The target is the C-terminal helix-turn-helix domain of a PucR-family protein from Streptomyces; domains of this type usually bind DNA. The sequence used here may be only one domain of the full protein.

Target sequence: MRRAGQALRVPVRAGLGDVVPEVAEVRGSREDADLVLRVLGPEETVAAMEEVRARAVLLRLSELLGERRELAAGAWRDIMAYDAGHGTDYARTLVCWLDAGCDMARAARLLAVHPNTCRYRLRQARAQLGIDLDDPDERLVLWLQLRTLAGLRGANA

The binder is a nanobody, a single antibody domain that makes contact mainly through three loops, CDR1, CDR2 and CDR3.

Starting nanobody: DVQLQESGGGSVQAGGSLTLSCTASGLTFGRYITGWYRQAPGKERELIATINSRNTAAYKDSVQGRFIITRDNTGDNTKSTVTLQMNRLKPEDTAVYYCNTRRSLDRDGTWGQGTRVTVSS

Residues are numbered sequentially along each chain as shown. Everything said here about structure or binding comes from a model's prediction, not from an experiment.

The site on the target combines helix surfaces with the loops between them. It is strongly acidic, with Asp132, Asp134, Asp135, Asp137 and Glu138 close together and Asp78 at one side. Arg126 is a basic spot among them, and Ala75, Ala127, Leu129 and Val141 offer small oily patches. In the starting pose, the binder's Arg31, Arg102 and Arg107 formed salt bridges with the target's Asp135, Glu138 and Asp78, while binder Leu47 and Leu105 covered oily surface. This design was the first current lead.

The first variant carried I33N in CDR1 and T56Y in CDR2. It was predicted to bind far more weakly, so the starting design remained the current lead. Ile33 had only grazed the target's Gly130 and Asp132, and Thr56 had hydrogen-bonded to Asp134. The model could not place the variant with confidence, so its new contacts are unknown. Losing an oily side chain at 33 may have hurt, but the two mutations cannot be separated.

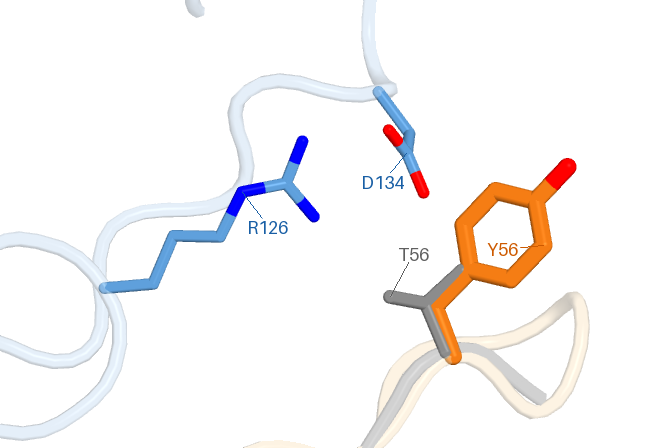
T56Y near the target's Arg126 and Asp134, with the old side chain in gray, the new one in orange and the target's residues in blue. Here and below, any dashes link polar atoms that lie close in one sampled model; the discussion ignores those that don't recur across predictions.

The next variant had one mutation, R31K, in CDR1. Its predicted binding was about the same, and the current lead was kept. Arg31 had formed a salt bridge with the target's Asp135, and Lys31 formed it too, probably because both side chains are positively charged. Elsewhere, binder Leu47 lost its packing against Leu129.

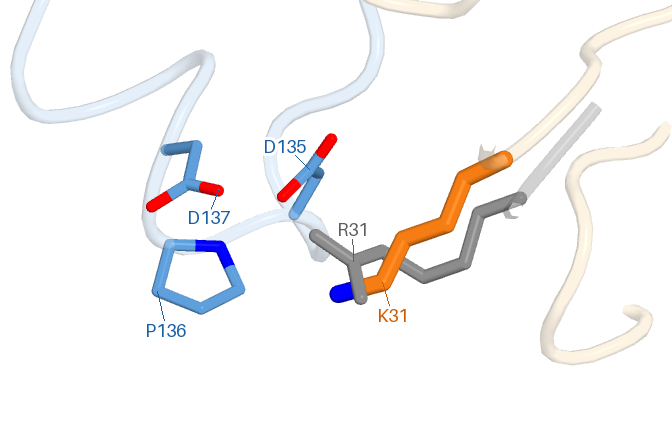
R31K beside the target's Asp135, Pro136 and Asp137.

R54Y in CDR2 and L105N in CDR3 were then combined. The variant was predicted to bind far more weakly and was dropped. Arg54 had made only slight contact with the target's Asp134 and Pro136, whereas Leu105 had packed against Asp137, Glu138 and Val141. No reliable pose came back. Polar asparagine probably suits Val141 less well than leucine does, though R54Y may share the blame.

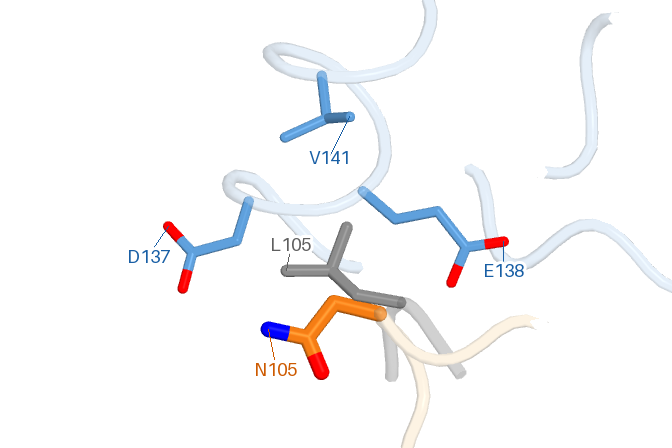
L105N facing the target's Asp137, Glu138 and Val141.

Another pair joined F29D in CDR1 to T56R in CDR2. This variant was predicted to bind more tightly and became the current lead. Neither Phe29 nor Asp29 held a steady contact with the target. Thr56's hydrogen bond to Asp134 gave way to a salt bridge from Arg56, which also packed against Asp134 and Arg126 despite the like charge of Arg126. The added attraction to Asp134 may explain the gain, but F29D was not tested separately.

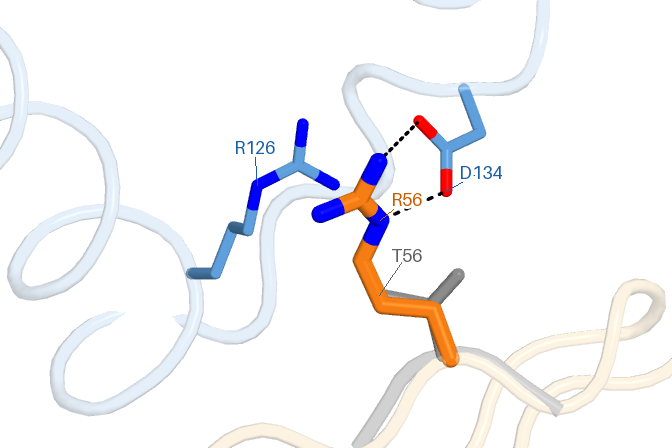
T56R near the target's Arg126 and Asp134.

R54S and A58D, both in CDR2, were added together. The variant was predicted to bind more tightly and replaced the current lead. Arg54 had hydrogen-bonded to the backbone of the target's Asp134 and packed on it; Ser54 hardly reached it. Ala58 and Asp58 both packed against Arg126 and Ala127. Binder Ser53 gained a hydrogen bond to Asp132, while Arg56 lost its salt bridge and packing with Asp134. A negative charge beside Arg126 is a plausible source of the gain, although the pair was not split.

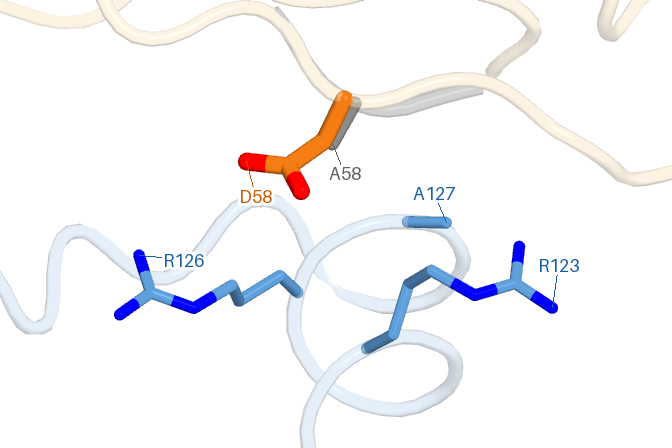
A58D beside the target's Arg123, Arg126 and Ala127.

D58P in CDR2 came with L105H in CDR3. Predicted binding became far weaker, leaving the current lead in place. Asp58 had packed against the target's Arg126 and Ala127, and Leu105 against Glu138 and Val141. The variant's pose was too uncertain to read. Proline removes the negative charge near Arg126, which may have contributed, but L105H could have done as much harm.

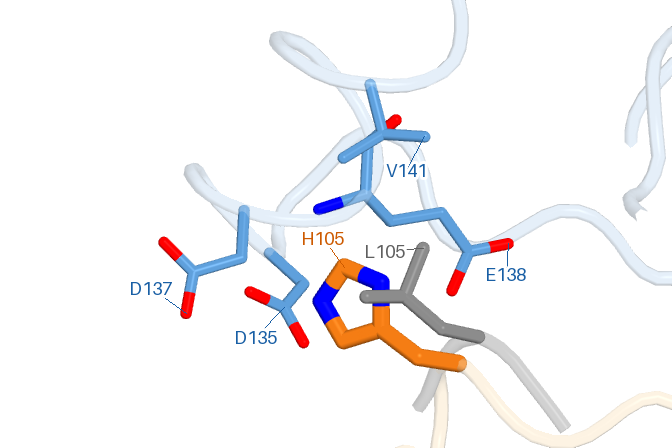
L105H facing the target's Asp135, Asp137, Glu138 and Val141.

R56F in CDR2 was paired with R102L in CDR3. The variant was predicted to bind far more weakly, and the current lead stood. Arg56 had packed against the target's Arg126. Arg102 had hydrogen-bonded to the backbone of Gly130 and formed a salt bridge with Glu138. With no dependable pose, the replacements cannot be described. Uncharged leucine could not have kept that salt bridge, a likely but unproven part of the loss.

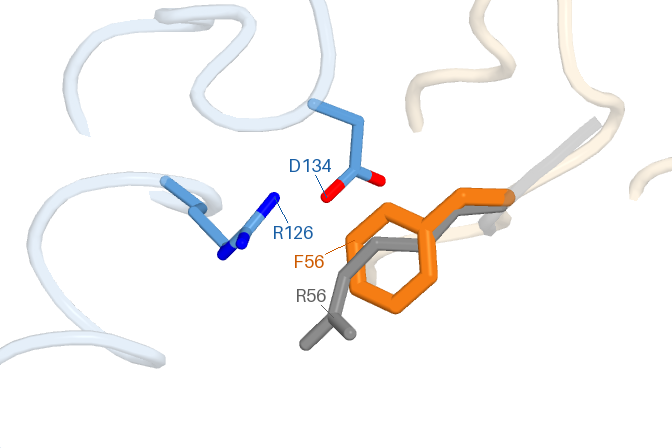
R56F near the target's Arg126 and Asp134.

Two CDR1 mutations followed, R31F and I33L. Together they were predicted to bind far more weakly and were not carried forward. Arg31 had formed salt bridges with the target's Asp135 and Asp137, and Ile33 had packed against Asp132. The model offered no trustworthy placement for the variant. Phenylalanine has no charge with which to hold those acids, so R31F is a reasonable suspect, but this pair alone does not settle it.

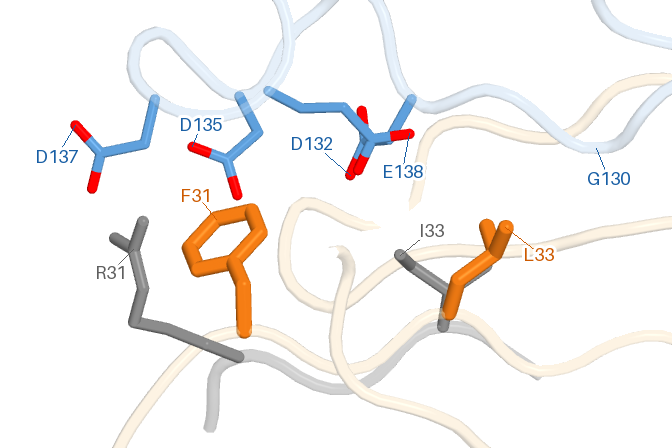
R31F and I33L near the target's Gly130, Asp132, Asp135, Asp137 and Glu138.

R31Y was tried alone. It was predicted to bind far more weakly, so the current lead did not change. The mutation replaced the arginine that bridged the target's Asp135 and Asp137, and confidence in the pose was lost. With no other mutation present, the drop belongs to position 31. The likely reason is that neutral tyrosine cannot form a salt bridge.

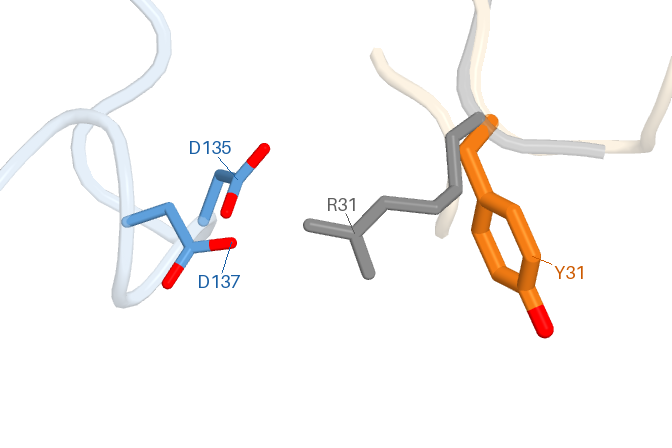
R31Y facing the target's Asp135 and Asp137.

Neighboring CDR3 positions changed together in S104N and L105T. Predicted binding was about the same, and the current lead was retained. Ser104 had hydrogen-bonded to the target's Asp135 and Glu138. Asn104 instead made backbone hydrogen bonds to Ala75 and Glu138, reached the backbone of Asp132 with its side chain, and packed against all three residues. Thr105 kept the packing on Val141 and added a backbone hydrogen bond to Glu138. Arg31 gained packing on Asp135 and Asp137, and Ile33 on Ile131, but Arg102 lost its contacts with Gly130 and Glu138. These gains and losses may have roughly balanced.

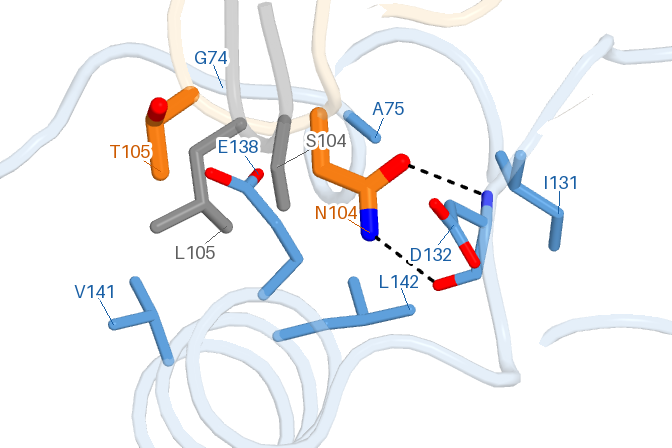
S104N and L105T near the target's Gly74, Ala75, Ile131, Asp132, Glu138, Val141 and Leu142.

L105Y and R107Y placed two tyrosines in CDR3. The variant was predicted to bind about as tightly as the current lead, which was kept. Leu105 had packed against the target's Glu138 and Val141; Tyr105 packed against Asp137 and Glu138 and made a backbone hydrogen bond to Glu138. Arg107 had a salt bridge with Asp78, hydrogen bonds to the backbone of Leu129 and Gly130, and packing on Gly74 and Ala75. Tyr107 kept only packing, now including Ala73. Binder Asp61 also lost its hydrogen bond to Tyr120. The contacts do not show clearly why these losses cost so little.

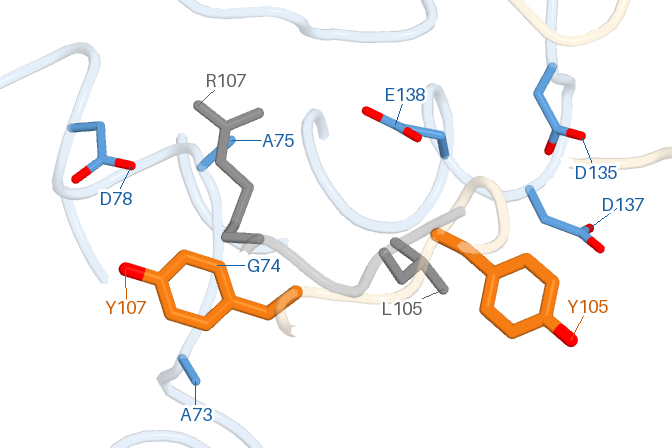
L105Y and R107Y near the target's Ala73, Gly74, Ala75, Asp78, Asp135, Asp137 and Glu138.

I33L in CDR1 was tested alone. It was predicted to bind more tightly and became the current lead. Ile33 had packed against the target's Asp132, while Leu33 packed against Gly130. Arg31 exchanged its salt bridges with Asp135 and Asp137 for one with Asp132, and packed on Asp135. Ser53 lost its hydrogen bond to Asp132. Both side chains at 33 are oily and similar in size, and the contacts do not explain the gain.

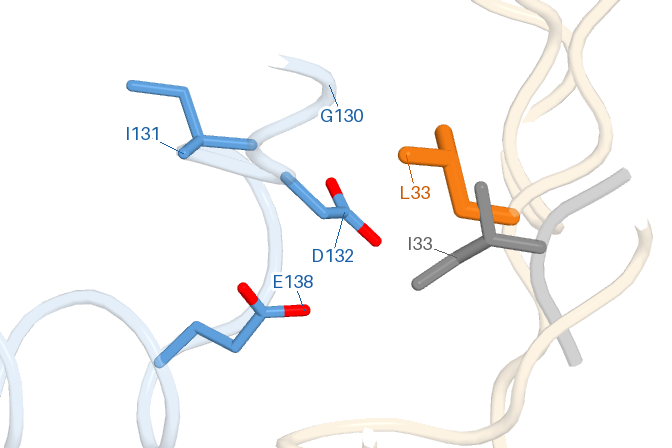
I33L near the target's Gly130, Ile131, Asp132 and Glu138.

D58L in CDR2 was combined with R107W in CDR3. The variant was predicted to bind far more weakly and was set aside. Asp58 had packed against the target's Arg126 and Ala127; Arg107 had held Asp78, the backbone of Leu129 and Gly130, and the surface of Gly74 and Ala75. No confident arrangement emerged. Losing the negative charge near Arg126 may have hurt, but R107W cannot be cleared.

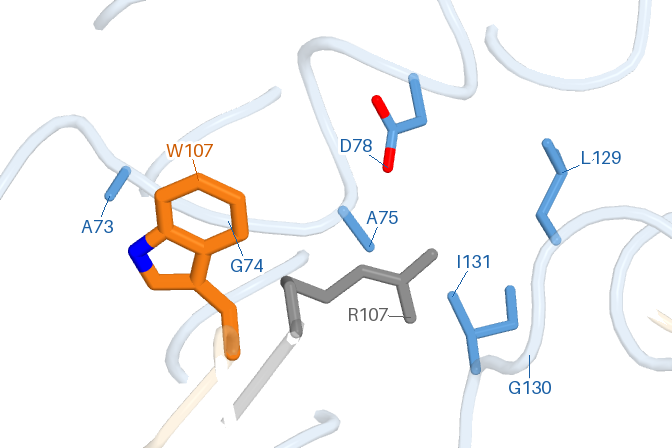
R107W near the target's Ala73, Gly74, Ala75, Asp78, Leu129, Gly130 and Ile131.

S54R restored arginine at a CDR2 position. Predicted binding was about the same, and the current lead remained. Ser54 had barely met the target's Asp134, and Arg54 made only faint contact with Asp134 and Pro136, which probably explains the small effect. Arg31 moved its salt bridge from Asp132 to Asp135 and Asp137, and Leu33 gained packing on Asp132.

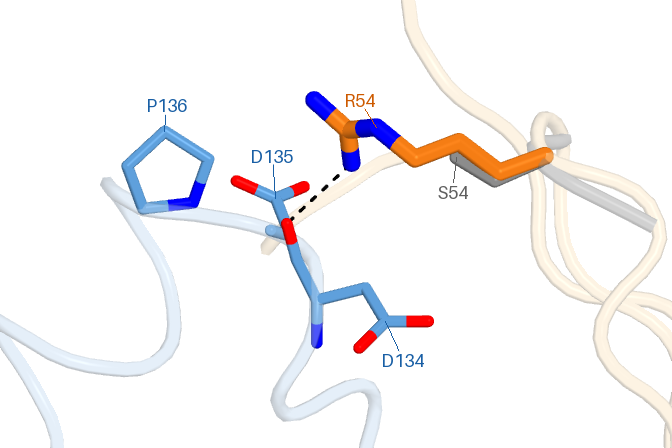
S54R near the target's Asp134, Asp135 and Pro136.

R102H changed a single CDR3 residue. The variant was predicted to bind far more weakly, so the current lead was unchanged. Arg102 had hydrogen-bonded to the backbone of the target's Gly130 and formed a salt bridge with Glu138; His102 merely brushed Gly130. Histidine is shorter and often uncharged, which may explain the loss. Arg31 again shifted from Asp132 to Asp135 and Asp137, Leu33 gained packing on Asp132, and Leu47 lost Ala127.

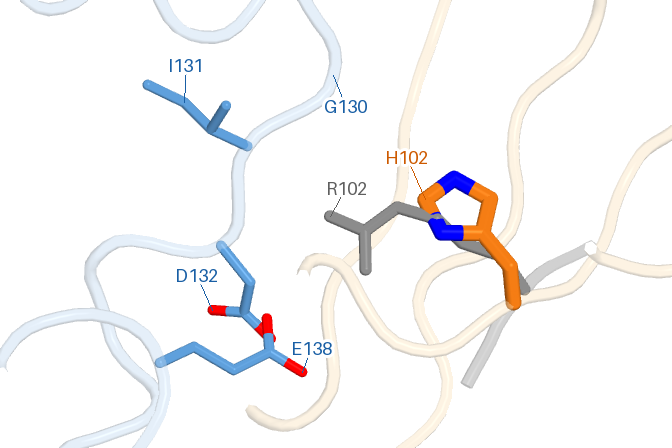
R102H near the target's Gly130, Ile131, Asp132 and Glu138.

D58Y, in CDR2, was also a single mutation. It was predicted to bind more weakly, and the current lead held. Asp58 had packed against the target's Arg126 and Ala127. Tyr58 packed against Arg126 and hydrogen-bonded to it, but lost Ala127, and Arg56 lost its own packing on Arg126. Arg31 and Leu33 shifted as they had with R102H. Tyrosine lacks the negative charge that suits Arg126, a likely reason for the decline.

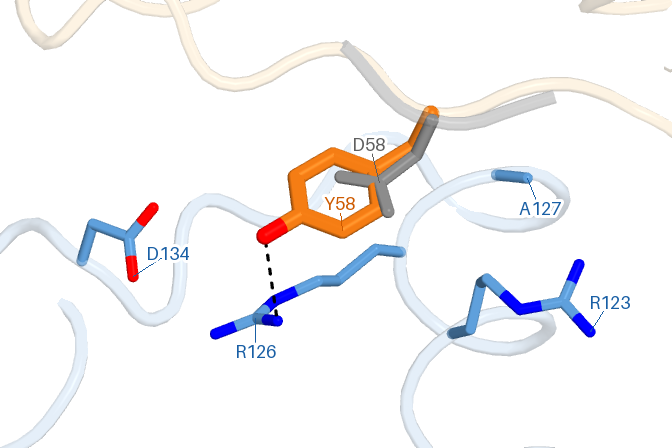
D58Y near the target's Arg123, Arg126, Ala127 and Asp134.

T50S trimmed a CDR2 side chain. Predicted binding was about the same, with no change of lead. Thr50 had only skimmed the target's Arg126, and Ser50 had no steady contact. Leu47 lost its packing on Ala127. A small change at a position with so little contact would be expected to matter little.

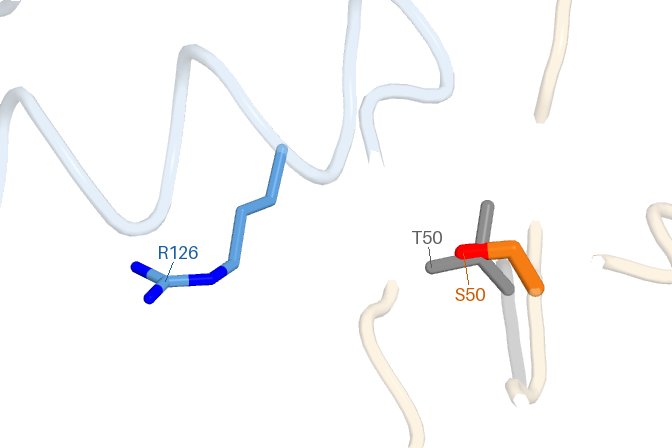
T50S near the target's Arg126.

L33R placed a charged residue in CDR1. It was predicted to bind more weakly, and the current lead was kept. Leu33 had packed against the target's Gly130; Arg33 packed against Asp132 instead. Arg31's salt bridge moved from Asp132 to Asp135, and Arg107 lost its hydrogen bond to the backbone of Leu129. The new positive charge apparently did not make up for losing an oily side chain.

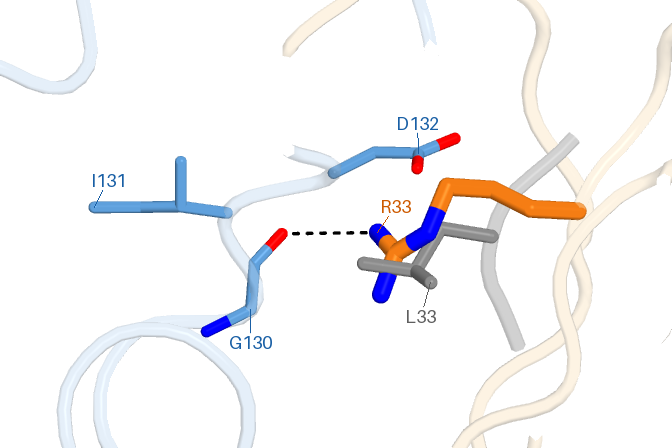
L33R near the target's Gly130, Ile131 and Asp132.

The best design overall was therefore the I33L variant, which also carries F29D, R54S, T56R and A58D. It is predicted to bind far more tightly than the starting nanobody.

Final nanobody: DVQLQESGGGSVQAGGSLTLSCTASGLTDGRYLTGWYRQAPGKERELIATINSSNRADYKDSVQGRFIITRDNTGDNTKSTVTLQMNRLKPEDTAVYYCNTRRSLDRDGTWGQGTRVTVSS

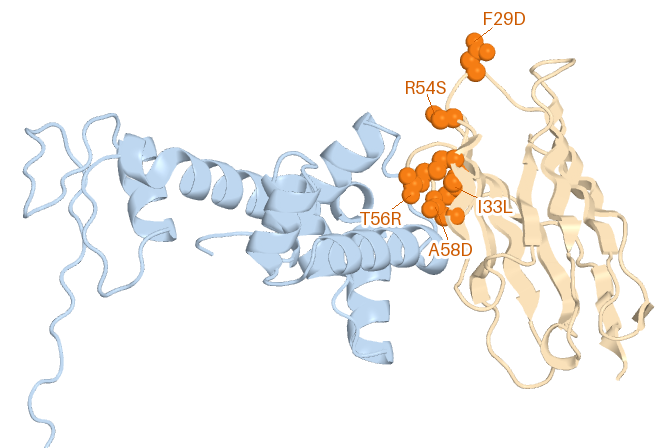
The whole final complex, with the target in pale blue, the binder in pale orange and the side chains that differ from the start as orange spheres.

The predictions favor a binder that meets this acidic site with well-placed positive charge. Position 31 needs it most clearly: lysine did as well as arginine, while tyrosine alone was far weaker. Arginine is also favored at 102, where histidine alone was costly, although the S104N and L105T pair lost Arg102's contacts without a predicted penalty. At 56, arginine appeared in a better pair and the aromatic replacements in far weaker ones, so the preference is likely but not isolated.

Position 58 faces the target's Arg126, and aspartate is favored there. Tyrosine alone was weaker, and the pairs containing proline or leucine were far weaker. Position 33 favors an oily side chain, with leucine ahead of isoleucine and arginine worse. At 105, leucine is a sound choice, but threonine and tyrosine were tolerated in pairs; asparagine and histidine appeared only in far weaker ones. Arginine at 107 makes many contacts, yet tyrosine was tolerated in a pair, so its importance remains open. Positions 50 and 54 made little contact in the final lead, and the single mutations there changed little. The predictions advise most strongly against removing the positive charge at 31, replacing Arg102 with histidine, or giving up the negative charge at 58.